Interviewer: What chemical problem does this site pose?

Designer: The target, a TonB-dependent receptor from Phnomibacter ginsenosidimutans, presents a long beta strand whose backbone amides and carbonyls need partners. A minibinder has to lay its own strand alongside while accommodating a mix of charged and greasy side chains. Every structure here, like every gain, loss or tie, is computed rather than measured.

Interviewer: The target sequence is: MLTYGVEIRTLNDVSLRWRKNAGRQWTFAMQGKRGSNELQTPNPKFDNRNYAVTYYELMPSITYTLGAKFRATTLYKWNEKKGNANSIPQLSTTNSLQVESKYNLVQSGVFTAKLTYSSIDFTGTSNSTVSYFMLDGLQPGKNFLWNIDFTKRLANALEISFQYEGRKAGESRTVHVGRASLRAVL

The 70-residue starting binder is: SSWSVELTIKNEIEIKFPDGSEIILKIEIVYKVSYPDNTLIPYFEKRIRIRASDGFEIDILIIIKFIFHN

The predicted pose of the binder on its target:
């Protein structure tokens, strides 16, 4: 006999985003959020899955745009998450820097590259339902992520794409994933 | 130059049942003010998604724009 519990997840979030275009090339933005993420199980047998977390986030960013051919965004994120899981205190503080560039190279296709560094200071229960949310799916300590995406239309009927991503999370080995595809676009 | 300010309020409730079925209720309210457009159109969206354990899904989306008059 398998035992199943009802799970009720509640998310509340309030965010404010300010954005300013300064001429045609520069965009400045600031976003702040405050919210909560809770999981409750009415069946006491599953109480060890319960959590309640409150979070705050600030994300300033700057975007540079040059016509239709180039755009680059630098984004910083500060995030704090605090709460309890199974009566055990959970606290994380994340500081991240991300740079994303997009090149539209006429006749050569579209390149997108993204680099992310995240530093996470975490106190709490590892390998739990809440730890994925607390760590944004990363590891405590230093995390490096990078992505390259390329898409080109070959002759009017074909599109080729290439996607590469790599990551180094905490003390783990570096992981590399590459994908290539071809689509008929008729 | 131009600028905008956007306030978003989200509430989401997800209920998962042991048989794999789920109910998702989402409410999103957005207020946005832009310059030089000087337009204020409050936006309301409500989504109700019900998914059966066999994968059948009902997804109801209600969007309301409020016309702001002086």

Edits are always to the binder, and each mutant is compared with the working design, the best so far. How does p.Val5Pro/p.Lys10Val/p.Ile13Trp fare?

Designer: All three sit in the binder's first strand. Lys10 pairs its backbone with target Asp13, while Val5 grazes target Leu16 to Trp18 and Ile13 grazes target Ile8 to Thr10. The mutant ranks far worse and is dropped. No reliable complex is predicted. Proline, lacking an amide hydrogen, may disrupt the strand, but the edits cannot be separated.

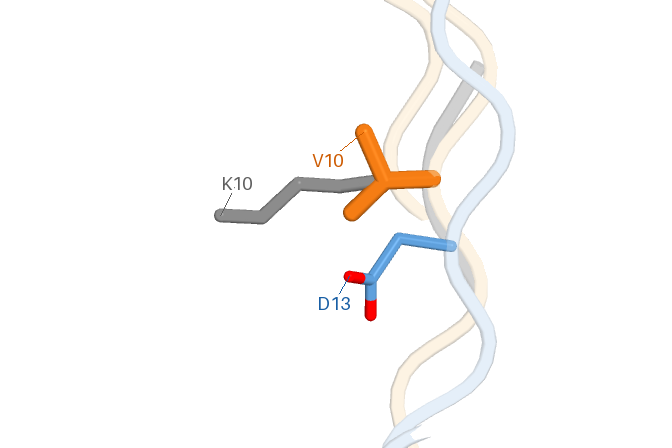
Binder edit p.Lys10Val beside target Asp13, with the old side chain gray, the new one orange and the target blue. In every panel, a dashed line is a polar contact in that particular model; the discussion ignores those that don't recur across predictions.

Interviewer: What about p.Asn11Gln?

Designer: Binder Asn11, midway along that strand, hydrogen-bonds to target Asn12. The mutant ranks better and becomes the working design. Glutamine keeps the bond, while binder Glu12 loses its salt bridge to target Arg9, so the contacts do not explain the gain.

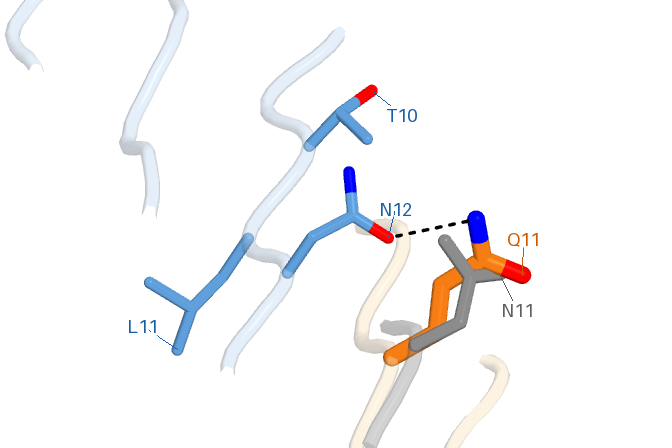
Edit p.Asn11Gln with target Thr10, Leu11 and Asn12.

Interviewer: And p.Gln11Glu/p.Glu12Asp/p.Asp19Thr?

Designer: Binder Gln11 bonds to target Asn12, Glu12 pairs with target Leu11, and Asp19, in a loop, has no lasting target contact. The calculation disfavors this mutant, so it is discarded. Binder Asp12 keeps the pairing and Thr19 stays uninvolved, but Glu11 merely rests against target Asn12. The lost hydrogen bond may contribute.

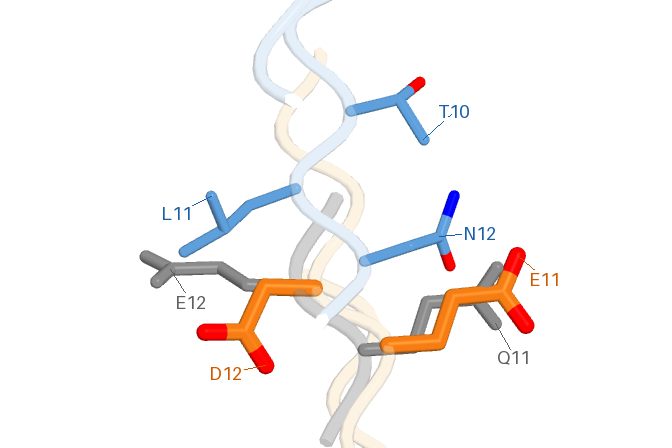
Edits p.Gln11Glu/p.Glu12Asp with target Thr10, Leu11 and Asn12.

Interviewer: What happens with p.Ser2Tyr/p.Glu12Pro?

Designer: Binder Ser2 pairs with target Asn21 and also hydrogen-bonds to it beyond that pairing; binder Glu12 pairs with target Leu11. The mutant is strongly disfavored and set aside, with no trustworthy bound arrangement. Proline cannot donate a backbone hydrogen bond at this paired position, making it the likelier cause, though tyrosine may contribute.

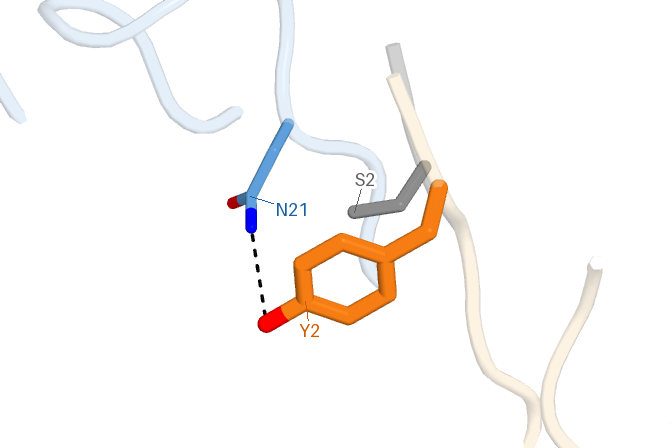
Edit p.Ser2Tyr beside target Asn21.

Interviewer: How about p.Pro42Leu/p.Ile67Thr?

Designer: These lie in the binder's third and fourth strands, neither steadily touching the target. Together they are expected to enhance affinity, and both are carried forward. The new residues also stay out of contact, but binder Glu12 regains its salt bridge to target Arg9. Removing a proline may steady the binder's sheet, although neither edit is tested alone.

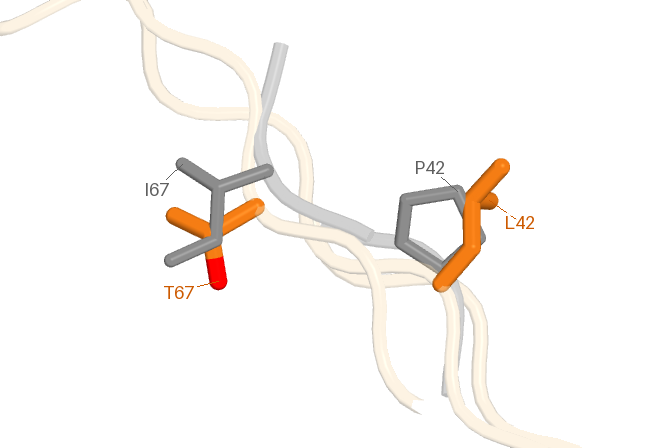
Edits p.Pro42Leu/p.Ile67Thr, with no target residue near enough to draw.

Interviewer: What does p.Ser2Lys/p.Glu12Arg do?

Designer: Binder Ser2 bonds to target Asn21, and Glu12 to target Arg9 and Leu11. The ranking hardly moves, so the working design stays, as with any tie. Both backbone pairings survive, but serine's extra bond and the salt bridge go. New contacts may compensate: binder Arg12 leans on target Leu11, binder Ser1 and Ser4 bond to target Arg19, and Ser1 also bonds to target Asn21.

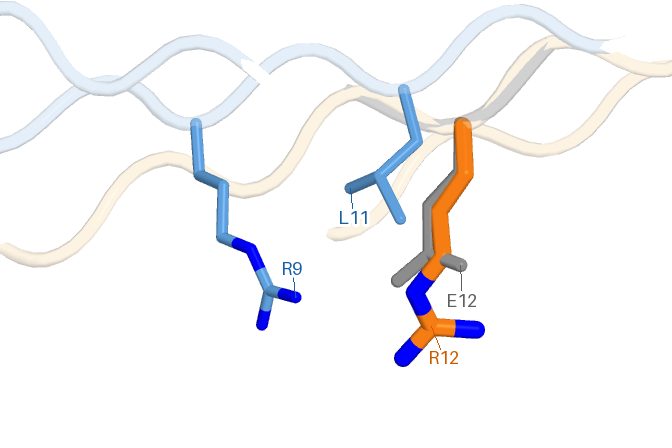
Edit p.Glu12Arg with target Arg9 and Leu11.

Interviewer: And p.Ile15Asn?

Designer: Binder Ile15, late in the first strand, nestles against target Ile8. Predicted affinity is about the same. Asparagine only brushes target Glu7 and Ile8, which suggests this hydrophobic contact is dispensable.

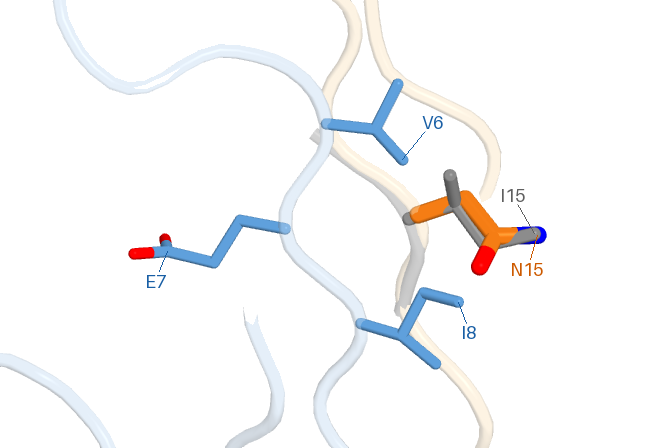
Edit p.Ile15Asn with target Val6, Glu7 and Ile8.

Interviewer: Where does p.Val5Gln/p.Lys10Tyr land?

Designer: Binder Val5 skims target Leu16 to Trp18, and Lys10 pairs with target Asp13. This ranks about level. Glutamine remains peripheral, while tyrosine keeps the pairing and lies against target Leu11. Binder Leu7 and Ile9 lose their packing with target Leu16 and Val14, so gains and losses may cancel.

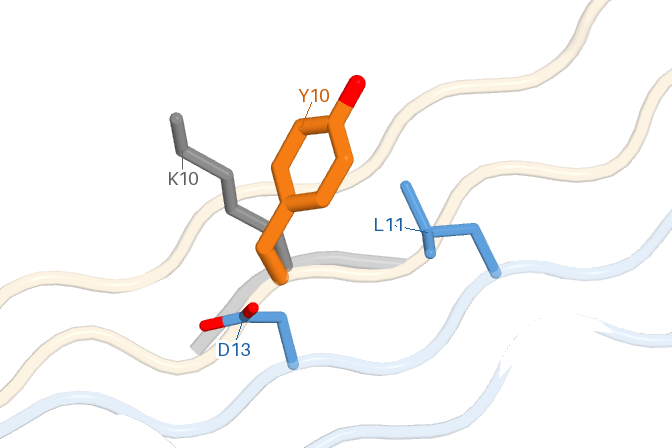
Edit p.Lys10Tyr with target Leu11 and Asp13.

Interviewer: What about p.Val5Ile/p.Glu45Lys?

Designer: Binder Val5 lightly touches target Trp18 and its neighbors; Glu45, in the third strand, has no stable target partner. The calculation shows no real preference. The larger isoleucine packs against target Trp18 and the lysine stays uninvolved, so the added contact seems to count for little.

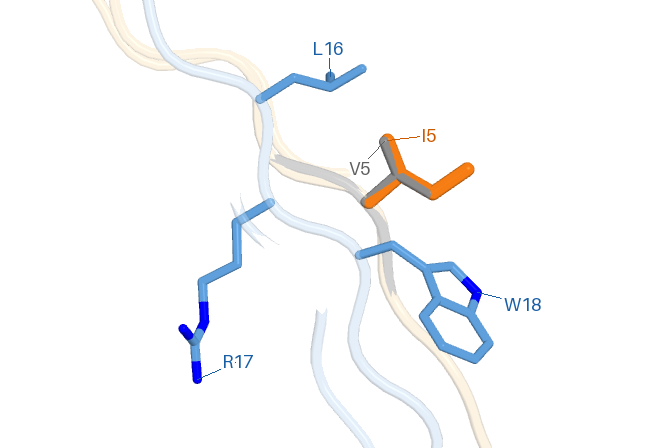
Edit p.Val5Ile with target Leu16, Arg17 and Trp18.

Interviewer: And p.Ser1Met/p.Lys10Arg/p.Glu14Gln?

Designer: The binder's terminal Ser1 grazes target Lys20 to Ala22, Lys10 pairs with target Asp13, and Glu14 both pairs and forms a salt bridge with target Arg9. Expected affinity is essentially unchanged. Methionine meets target Lys20, and binder Gln11 adds packing with target Asn12. Arginine gains a salt bridge to target Asp13 but approaches the like-charged target Lys33, while binder Gln14 retains only the pairing. The electrostatic changes plausibly offset each other.

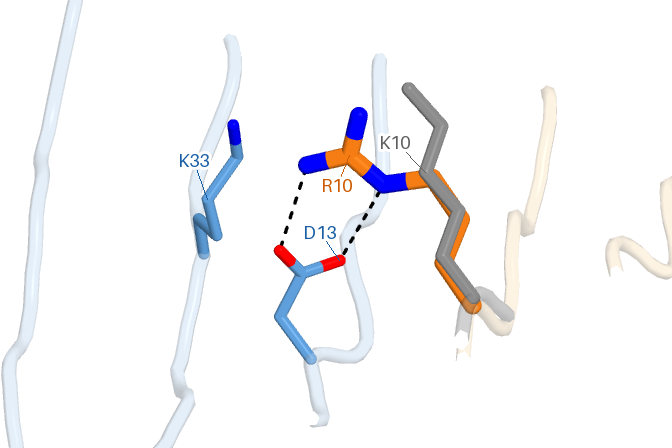
Edit p.Lys10Arg with target Asp13 and Lys33.

Interviewer: How does p.Ser2Asp/p.Gln11Ser compare?

Designer: The old residues hydrogen-bond to target Asn21 and Asn12, respectively. It is roughly a tie. Aspartate keeps only the backbone pairing, the new serine still bonds to target Asn12, and binder Glu12 adds packing with target Leu11. A small neutral polar residue apparently serves at position 11 too.

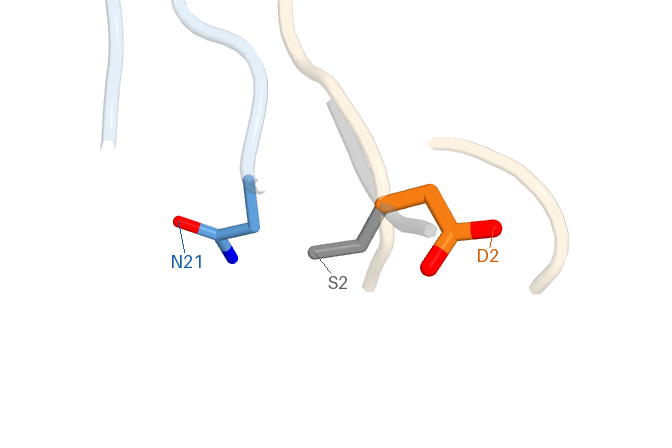
Edit p.Ser2Asp beside target Asn21.

Interviewer: What of p.Leu7Met/p.Leu25Arg/p.Pro36Ser?

Designer: Binder Leu7 rests on target Leu16, while Leu25 and Pro36, in the second strand, make no persistent target contact. The calculation favors this mutant, and all three edits join the working design. Methionine only skims target Val14 to Leu16, and the others remain off the interface. The contacts offer no explanation; an effect on the binder's own fold is possible.

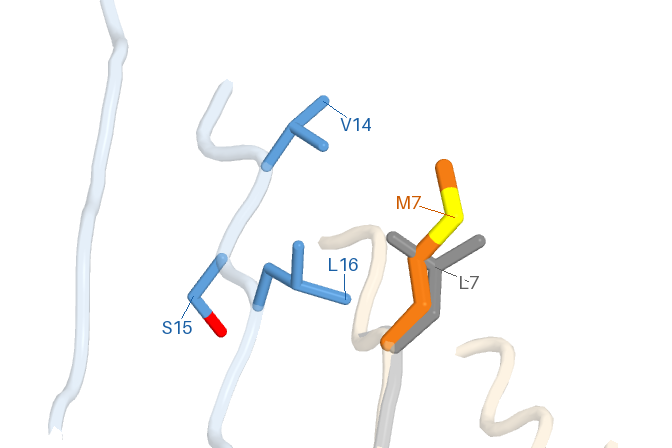
Edit p.Leu7Met with target Val14, Ser15 and Leu16.

Interviewer: What happens on reverting with p.Gln11Asn?

Designer: Binder Gln11 hydrogen-bonds to target Asn12. The reversion ranks about equally, so glutamine stays. Asparagine bonds to the same partner, and glutamine's earlier advantage seems to depend on the surrounding sequence.

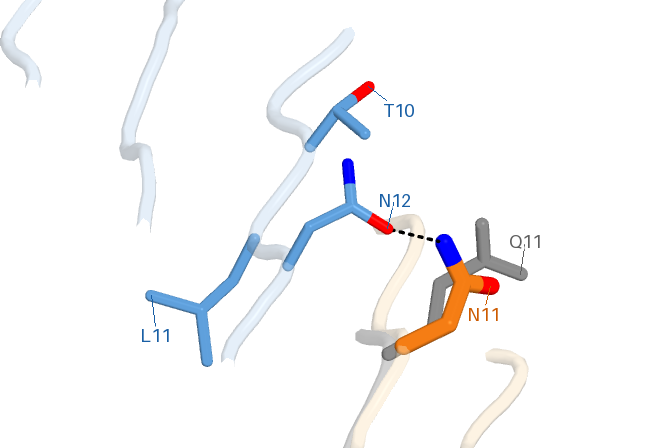
Edit p.Gln11Asn with target Thr10, Leu11 and Asn12.

Interviewer: And p.Thr8Ile/p.Glu28Lys?

Designer: Binder Thr8 pairs with target Ser15; Glu28, in the second strand, has no regular target contact. The predicted effect is neutral. Isoleucine keeps the pairing and lysine gains nothing, suggesting that threonine's hydroxyl is not needed.

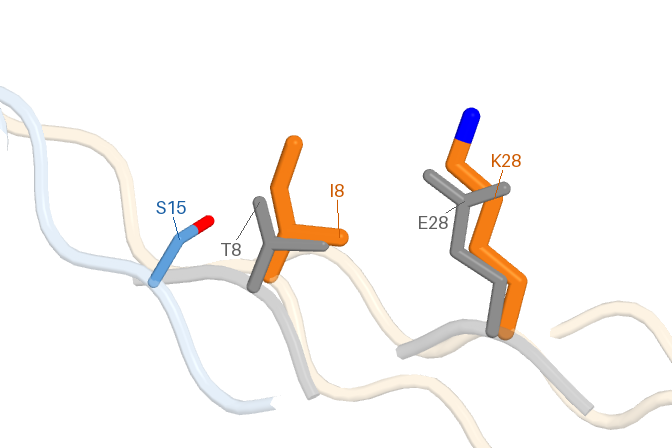
Edits p.Thr8Ile/p.Glu28Lys with target Ser15.

Interviewer: How about p.Ser4Leu/p.Glu14Met?

Designer: Binder Ser4 pairs with target Arg19, and Glu14 holds target Arg9 by backbone and charge. Modelled affinity scarcely changes. Each new residue stays paired and lies against its arginine, while the salt bridges from binder positions 12 and 14 vanish. Packing along arginine's hydrocarbon stem may substitute for charge attraction.

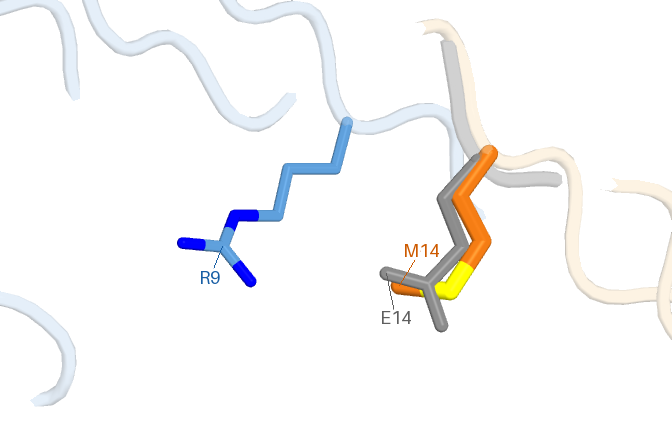
Edit p.Glu14Met beside target Arg9.

Interviewer: What does p.Lys10Tyr do alone?

Designer: Binder Lys10 pairs with target Asp13. The edit is neither favored nor disfavored. Tyrosine again keeps the pairing and contacts target Leu11, now without losses elsewhere, so the ring itself probably adds little.

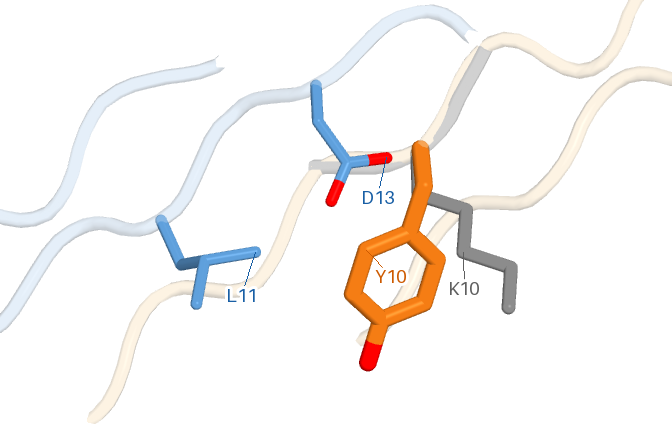
Edit p.Lys10Tyr near target Leu11 and Asp13.

Interviewer: And p.Met7Leu/p.Gln11Asn/p.Ile13Lys?

Designer: Binder Met7 brushes target Val14 to Leu16, Gln11 bonds to target Asn12, and Ile13 grazes target Ile8 to Thr10. The mutant ranks alongside the working design. Leucine recovers packing with target Leu16, asparagine keeps the bond, lysine meets target Ile8, and binder Glu12 rests on target Leu11. Extra packing again appears to bring little.

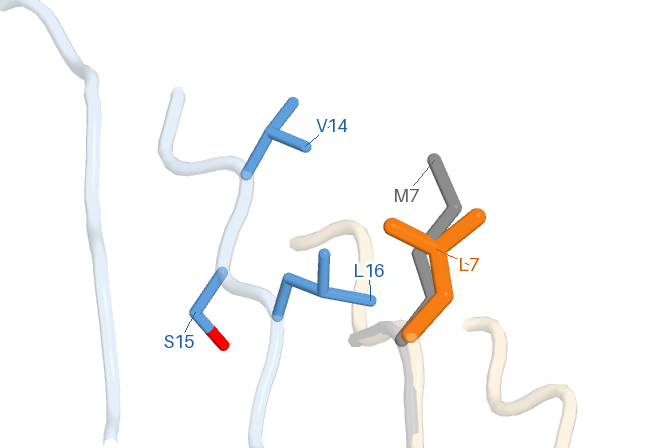
Edit p.Met7Leu with target Val14, Ser15 and Leu16.

Interviewer: Which design is best overall?

Designer: The one carrying p.Leu7Met/p.Asn11Gln/p.Leu25Arg/p.Pro36Ser/p.Pro42Leu/p.Ile67Thr. It ranks far better than the start, and its interface is confidently predicted. Its sequence is: SSWSVEMTIKQEIEIKFPDGSEIIRKIEIVYKVSYSDNTLILYFEKRIRIRASDGFEIDILIIIKFTFHN

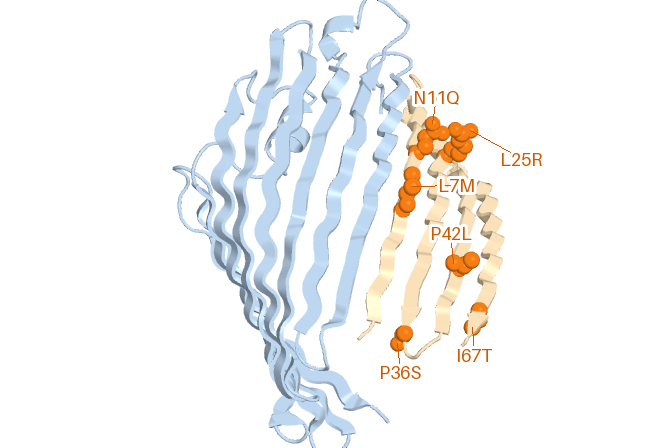
The whole final complex, with the target pale blue, the binder pale orange and side chains that differ from the start as orange spheres.

Interviewer: So what does this target want from a binder?

Designer: The predictions favor an unbroken partner strand. Binder positions 2, 4, 6, 8, 10, 12, 14 and 16 pair with target Asn21, Arg19, Arg17, Ser15, Asp13, Leu11, Arg9 and Glu7, respectively. In the final model, binder Phe17 and Pro18 extend the backbone bonding to target Thr3, and binder Gly20 to target Met1. The paired positions that are edited accept varied side chains, and the salt bridges to target Arg9 appear replaceable.

At binder position 11, the predictions favor a neutral polar side chain that hydrogen-bonds to target Asn12: glutamine, asparagine or serine. Binder Trp3, Ile9 and Ile15 provide packing against target Lys20, Val14 and Ile8, though position 15 tolerates asparagine and added packing generally earns little.

The main thing to avoid appears to be proline in the pairing strand, followed by glutamate at position 11. Both mutants that add a proline rank far worse, and both that remove one from a supporting strand rank better. Each carries other edits too, so the preference for a regular, proline-poor sheet remains an inference.